# Reading a minibinder's interface with DnrO

The target is the DnrO protein from Alphaproteobacteria: MTALALCLVLGQPALAAGPHAHEGPTATTRPQLDHGKKWPTDDVLRRGMNDISLAMRQSLGPIHSNVFTSARYEALAARIQAQVDDVVGNCKLPEQADQQLHLVLEQIIDGAARMKSGTGRDEGAIKIVRALAQYGEYFDHAGWQPLKH

The starting design is a 94-residue minibinder: NNNENELSEKGREMIRRFLRELHEKYKHLLSPQIRERIRRPIEEFLARLDGLDKEQAYAFQEYLVIALAKHLPEEAKKEALREYEEELEKIKAQ

Structure prediction before any mutation:
Amino acid sequence: MTALALCLVLGQPALAAGPHAHEGPTATTRPQLDHGKKWPTDDVLRRGMNDISLAMRQSLGPIHSNVFTSARYEALAARIQAQVDDVVGNCKLPEQADQQLHLVLEQIIDGAARMKSGTGRDEGAIKIVRALAQYGEYFDHAGWQPLKH
Amino acid sequence: NNNENELSEKGREMIRRFLRELHEKYKHLLSPQIRERIRRPIEEFLARLDGLDKEQAYAFQEYLVIALAKHLPEEAKKEALREYEEELEKIKAQ
């Protein structure tokens, strides 16, 4: 798109000063509420997110203390990816809720991949914690407890 | 050796070709809304692919294949997942 490329190339002062002000509904890939309300969840989604949250809760202490080994990062990443795969393949949400869920899941996948690679593993874990916080803000998940890190 | 997490140029091309061909092959079985919902993340991923390491690329590819296959009729879903598993082995061999 010529207009978009022009904005990026020229760095027009007004656009550069407010890229976060005019992107409209993109919200830089953050979720949105459903007219001020959280999106519905189903049992598959809640179980998968609970398992991801539990896995992170059990791991953050050792990660914070720098005693979490590469093998544990890889196992954690594999566990999280398996849960995301199960959620994506099996959850049954209304179309708009499903679209919003994918914004959160993409961040979790990226974080898990970073935990599995040899660089930025702790940053990958932080990304997942932040994505789980977004999940709790935008999705109606009874009993959801934010992680502390 | 320090490049163990880097995806080869051939591997990247195989991923691009596979995802585009998969979407093209099955898009007629998707509603127009789902078709666009699947197409857009695929193209966004492919646009970023050169900057991703192996683990990122494999993880997003798997995610996108499952997201597409979820919406297919059962027999097409089984076929798409089998095609992905076979292609993934070829990609990893690069």
């Amino acid at each position: 798109m010529t207009a978009l490329a022009l904005c990026l190339v020229l760095g027009q002062p007004a656009l550069a000063a407010g890229p976060h002000a005019h992107e409209g509904p993109t919200a830089t890939t953050r979720p949105q509420l459903d007219h001020g309300k959280k999106w519905p969840t189903d049992d598959v989604l809640r179980r998968g997110m609970n398992d991801i949250s539990l896995a992170m809760r059990q791991s953050l202490g050792p990660i914070h203390s720098n005693v979490f080994t590469s093998a544990r990062y890889e196992a954690l990443a594999a566990r999280i990816q398996a849960q995301v795969d199960d959620v994506v393949g099996n959850c049954k949400l209304p179309e708009q809720a499903d679209q919003q869920l994918h914004l959160v899941l993409e961040q979790i996948i990226d974080g898990a991949a970073r935990m599995k690679s040899g660089t930025g593993r702790d940053e990958g874990a932080i990304k997942i914690v932040r994505a789980l916080a977004q999940y709790g803000e935008y999705f109606d998940h009874a009993g959801w407890q934010p992680l502390k890190h | 050796n320090n490049n163990e997490n880097e995806l080869s140029e051939k591997g990247r091309e195989m991923i691009r070709r596979f995802l585009r061909e998969l979407h093209e092959k099955y898009k007629h079985l998707l509603s127009p809304q789902i078709r666009e919902r699947i197409r857009r993340p695929i193209e966004e991923f492919l646009a970023r692919l050169d900057g991703l390491d192996k683990e990122q690329a494999y993880a997003f590819q798997e995610y996108l294949v499952i997201a597409l296959a979820k919406h297919l009729p059962e027999e097409a879903k089984k076929e798409a997942l089998r095609e992905y598993e076979e292609e993934l082995e070829k990609i990893k061999a690069q």

The site is mostly helical. It mixes the target's nonpolar V88, I109 and A113 with acidic D85, E95, D98, E106 and D110, along with H102 and a loop around S117. The binder meets it mainly through its second and third helices.

All structures and effects on binding here are computed predictions, not measurements. Each round makes two substitutions in the baseline, the best design so far, and substitutions always refer to the binder.

## Helices 2 and 3 against the acidic face

Do R37K and F60Q strengthen or weaken the complex? They are predicted to weaken it greatly, and no reliable pose emerges. In the baseline, R37 forms salt bridges with the target's E95 and D98, while F60 lies against E106, I109 and D110. Lysine keeps the charge, but glutamine gives up a broad nonpolar ring, which seems the likelier cause.

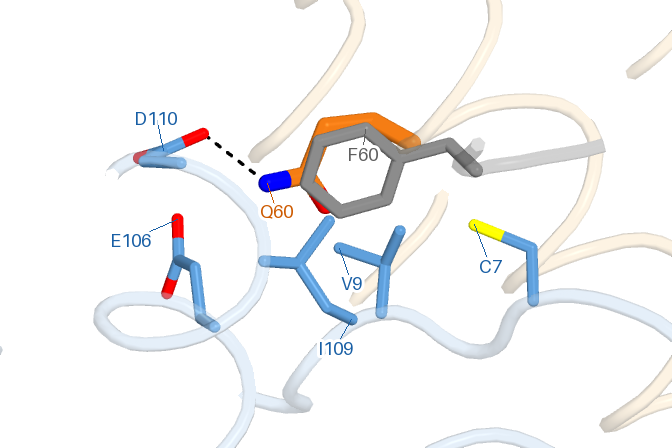
F60Q near the target's E106, I109 and D110, with the old side chain gray, the new one orange and target residues blue. The close-ups each come from a single predicted structure, whose polar contacts are dashed; some don't hold up in repeat predictions, and the text doesn't count them.

Suppose Q33K and I66L are introduced: what happens to binding? Predicted binding decreases. Q33 only grazes the target's E95, and K33 makes a salt bridge there. However, L66 keeps only D85 of the target's D85 and V88, both of which isoleucine touches. Leucine's different branching may fit this spot less well.

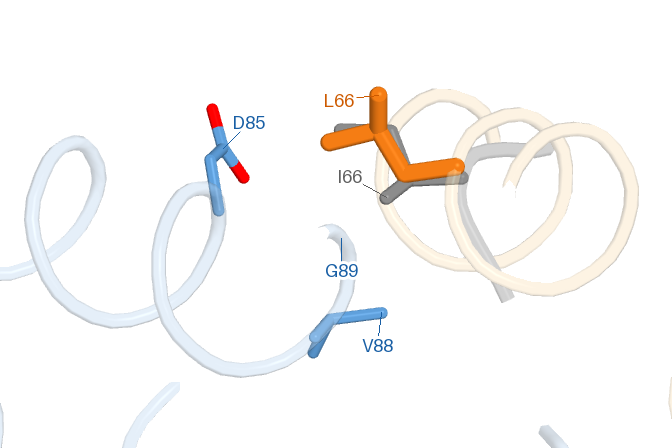
I66L beside the target's D85, V88 and G89.

Do Q33Y and F60E do anything to binding at all? Yes, they are expected to weaken it sharply, leaving the binder without a dependable placement. Q33 has little contact to lose. F60E, though, removes the ring covering the target's I109 and would put a negative charge between E106 and D110, a plausible source of repulsion.

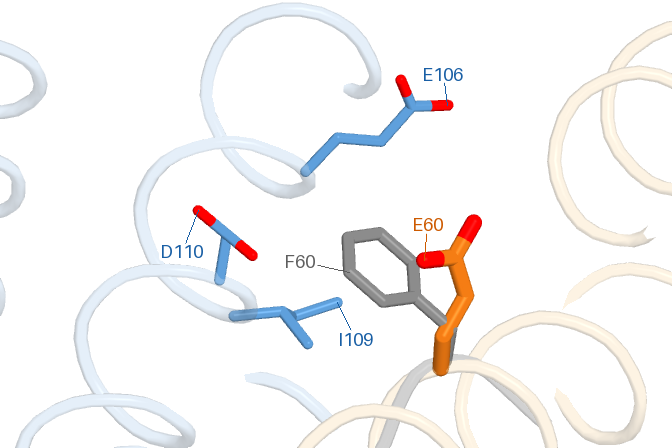
F60E with the target's E106, I109 and D110, the variant laid onto the earlier design's pose.

Do N5D and P41Y improve complementarity at the interface? Yes, modelled binding improves greatly, and both are carried into a new baseline. Residue 5 brushes the target's S117 and G118 before and after. P41 has no steady contact, whereas Y41 rests against the target's H102. The pose shifts, and the binder's K70 settles against V88 and G89. The added ring probably matters most, and removing a proline may also steady helix 2, but neither substitution is tested alone.

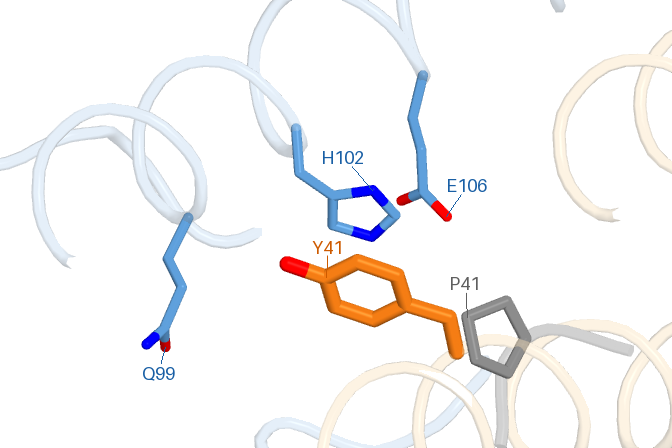
P41Y near the target's Q99, H102 and E106.

## Along helix 3 and the loop before it

Do D53N and A59F strengthen or weaken the complex? They weaken it in the prediction. D53 hydrogen-bonds to the target's S117, which N53 here only skims. Where A59 makes light contact, F59 presses against the target's Q81, I109, A112, A113 and K116, and the pose shifts. The ring may be too bulky for this gap, so more contact need not mean a better fit.

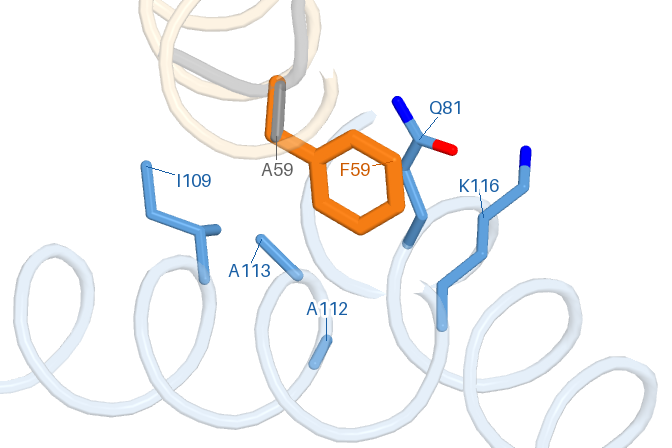
A59F among the target's Q81, I109, A112, A113 and K116.

What happens to binding with D53Q and K70L? It is predicted to fall steeply. Q53 loses the hydrogen bond to the target's S117. K70 donates hydrogen bonds to the backbone of the target's V88 and C91, which leucine's side chain cannot do, and L70 touches only G89. The binder shifts and its R37 loses E95 and Q99, suggesting that the lysine helps position this end of the interface.

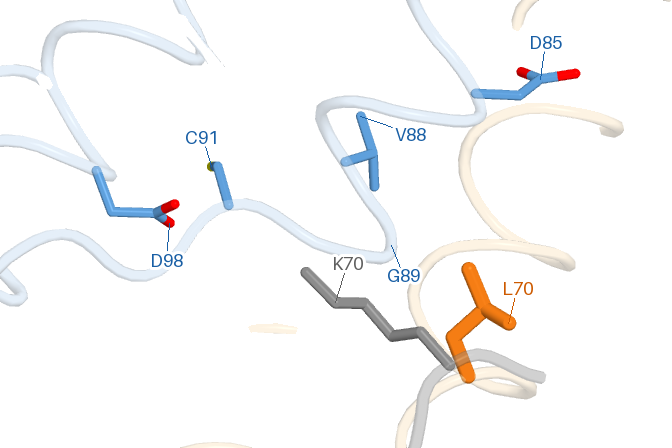
K70L near the target's V88, G89 and C91.

Do A47N and Y63K affect binding at all? Yes, computed binding is far weaker, with no trustworthy pose. A47 has no steady contact, but Y63 lies against the target's V88, H102 and I109 and hydrogen-bonds to H102. A flexible, charged lysine is probably a poor replacement for a ring on this largely nonpolar patch.

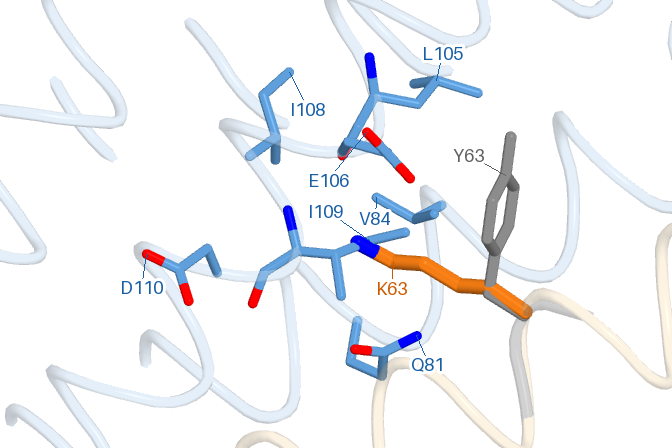
Y63K near the target's V84, L105 and I109, the variant laid onto the earlier design's pose.

Do D5N and Y63N make the surfaces fit better? No, predicted binding worsens greatly, and the binder's position is again uncertain. D5N restores the starting residue at a faint contact with the target's S117 and G118. Asparagine at 63 can hydrogen-bond, but it lacks the reach and surface that tyrosine offers to V88, H102 and I109, which likely explains most of the loss.

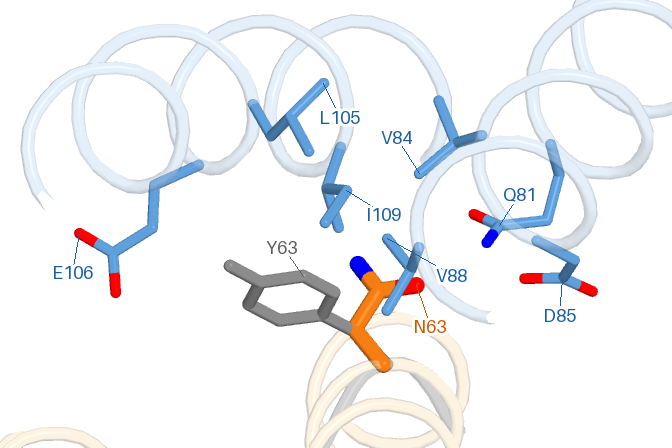
Y63N near the target's V88, L105 and I109, the variant laid onto the earlier design's pose.

Do R48K and K70L strengthen or weaken the complex? They are expected to weaken it severely, and no convincing arrangement appears. R48 forms a salt bridge with the target's E106, which lysine could in principle keep. Leucine at 70 cannot keep the hydrogen bonds to the backbone of V88 and C91, so suspicion falls more on K70L.

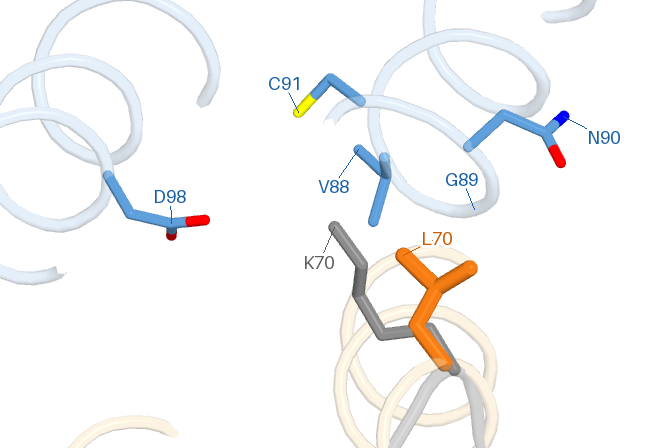
K70L with the target's V88, G89 and C91, the variant laid onto the earlier design's pose.

## Around the target's acidic side chains

If E44T and I66R go in, what happens to binding? Modelled binding drops sharply. E44 sits near the like charge of the target's E106, and T44 instead touches H102. Arginine might seem a good partner for the target's D85, yet R66 hardly reaches it and gives up isoleucine's contact with V88. The pose shifts, and the binder's R37 loses its salt bridge to E95. Position 66 appears to need nonpolar shape more than opposite charge.

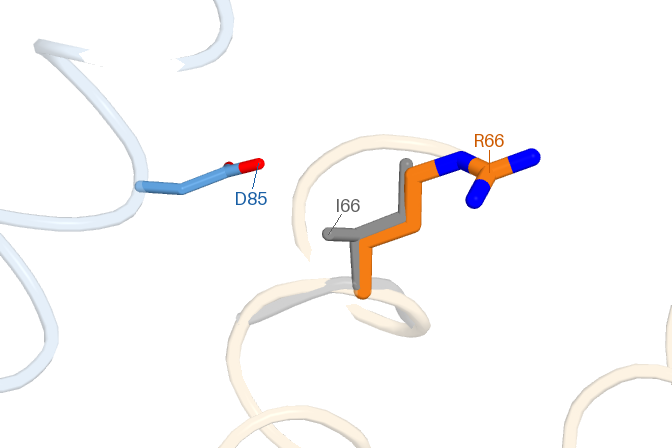
I66R beside the target's D85, the old binder laid onto the new pose.

Do E44D and D53N do anything to binding? Yes, they are predicted to strengthen it, and both join the baseline. The shorter D44 is no longer close to the target's E106 and just brushes P25, which may ease repulsion as the pose shifts. N53 keeps the hydrogen bond to the target's S117. It loses that bond when paired with A59F, so its behavior seems to depend on the surrounding fit.

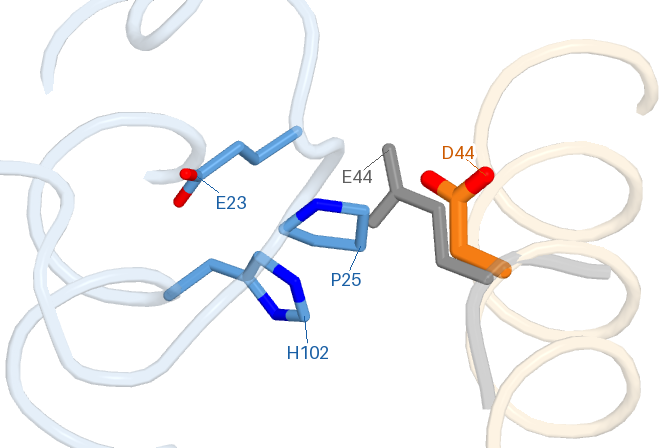
E44D near the target's E23, P25 and H102.

Do R40Q and Q56H improve complementarity? No, computed binding is far worse. R40 lightly touches the target's Q99, and Q40 has no steady partner. H56 keeps glutamine's hydrogen bond to D110 and contact with A113, and also leans on R114. Elsewhere, the binder's D5 and Q33 lose close contact with S117 and E95, respectively. These modest changes do not explain so large a drop.

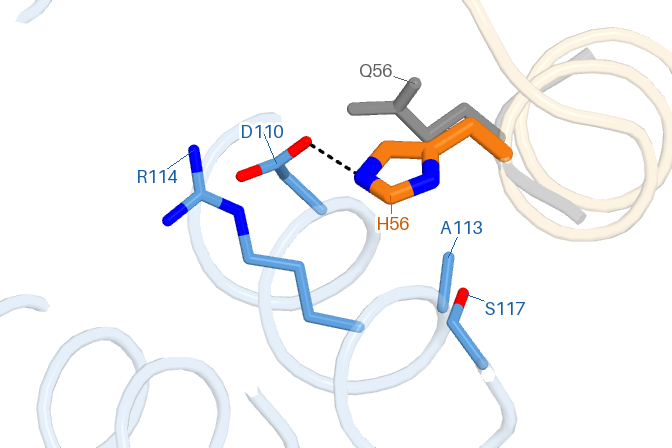
Q56H with the target's D110, A113, R114 and S117.

Do R37K and Q56N strengthen or weaken the complex? The prediction is that they weaken it. K37 keeps arginine's salt bridge to the target's E95 and contact with Q99, and adds a bridge to D98. N56 still hydrogen-bonds to D110 and touches A113. The binder's D5 slips off S117, but otherwise the contacts offer little explanation.

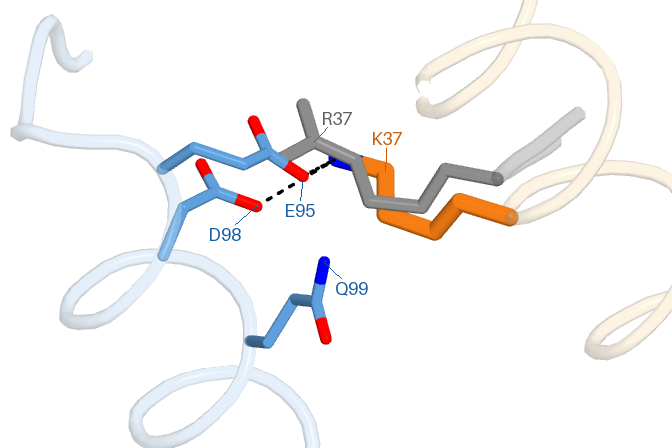
R37K facing the target's E95, D98 and Q99.

## Helix 3 from end to end, and its neighbors

What becomes of binding with F60N and K70M? It is expected to decrease greatly, and no pose is reliable. F60N removes the ring spanning the target's E106, I109 and D110. Methionine has roughly lysine's length but no amino group for the backbone of V88 and C91. Either loss could be responsible.

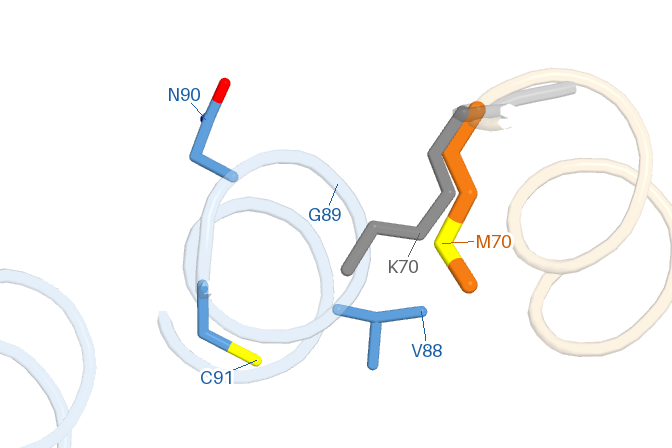
K70M near the target's V88, G89 and C91, the variant laid onto the earlier design's pose.

Do Q33K and E55F change binding at all? Not really: predicted binding is about the same, and the baseline stays. K33 touches the target's E95 but lacks the hydrogen bond Q33 makes in this baseline. F55 gives up the salt bridge to K116 while keeping contact with A113 and K116 and adding S117. These edge positions may be tolerant, or gains and losses may cancel.

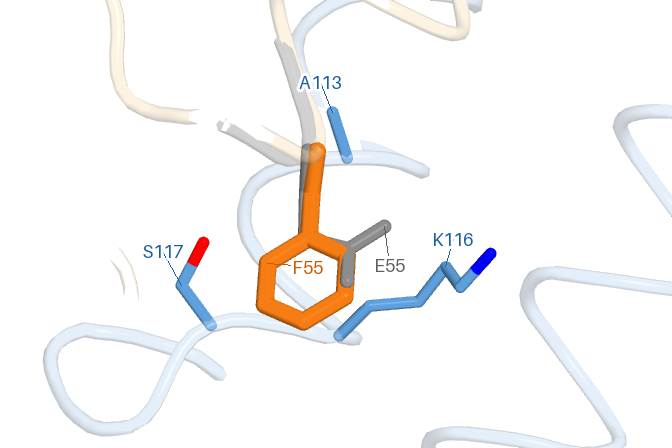
E55F against the target's A113, K116 and S117.

Do I66E and K70M give a better-matched interface? No, modelled binding worsens greatly. E66 loses the target's V88 and brings a negative charge against D85. M70 retains only G89, without the backbone hydrogen bonds, and the pose shifts. Both substitutions loosen the hold around V88, which probably accounts for the decline.

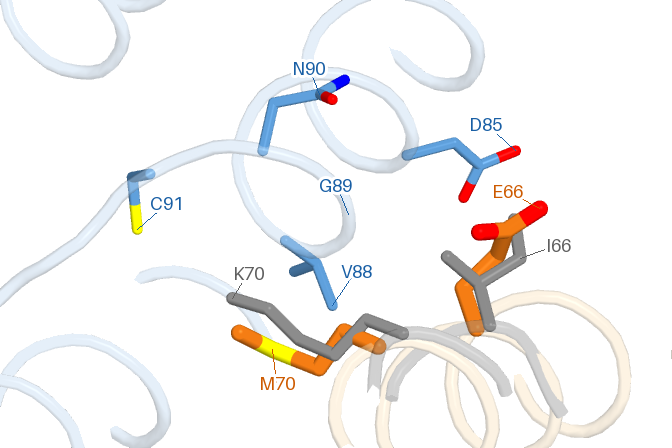
K70M and I66E near the target's D85, V88, G89 and C91.

Do R48H and K70V strengthen or weaken the complex? They are predicted to weaken it. H48 trades the salt bridge with the target's E106 for a hydrogen bond to the backbone of E23 and contact with E23, G24 and P25. V70 touches only G89. The drop is smaller than in the other rounds that replace K70, so the new contacts may partly compensate.

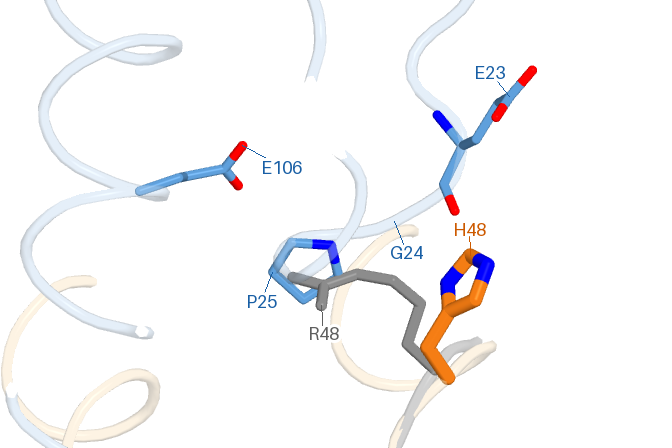
R48H near the target's E23, G24, P25 and E106.

## The complex as a whole

The best design carries N5D, P41Y, E44D and D53N. It has a confidently modelled interface and is predicted to bind far better than the start: NNNEDELSEKGREMIRRFLRELHEKYKHLLSPQIRERIRRYIEDFLARLDGLNKEQAYAFQEYLVIALAKHLPEEAKKEALREYEEELEKIKAQ

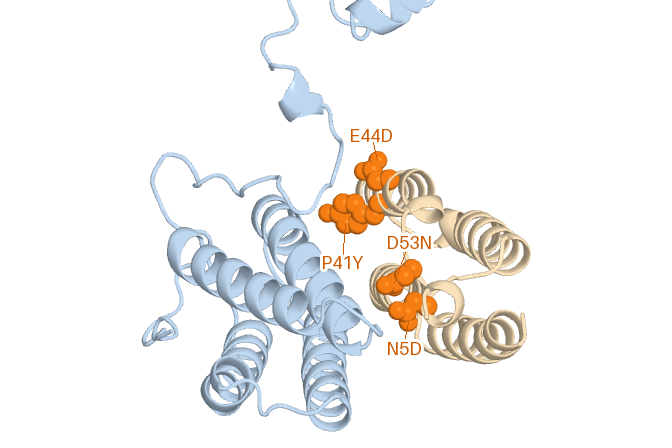
The whole final complex, with the target pale blue, the binder pale orange and side chains that differ from the start as orange spheres.

## What DnrO asks of a binder

The predictions favor a core of aromatic and branched side chains: the binder's F60 over the target's I109, Y63 against V88, H102 and I109, Y41 on H102, and I66 on V88. Beside them, they favor K70 as a donor to the backbone of V88 and C91. Every round replacing residue 60, 63, 66 or 70 fares worse, although each includes a second substitution.

Around that core, the favored design sets the binder's R37 against the target's E95, R48 against E106, Q56 against D110, N53 against S117 and D5 by G118, with a short aspartate at 44. Positions 33 and 55 appear more flexible.

The predictions argue against polar or charged replacements at 60, 63 and 66, nonpolar ones at 70 and probably bulk at 59. They also caution against assuming that an extra contact or salt bridge will strengthen binding.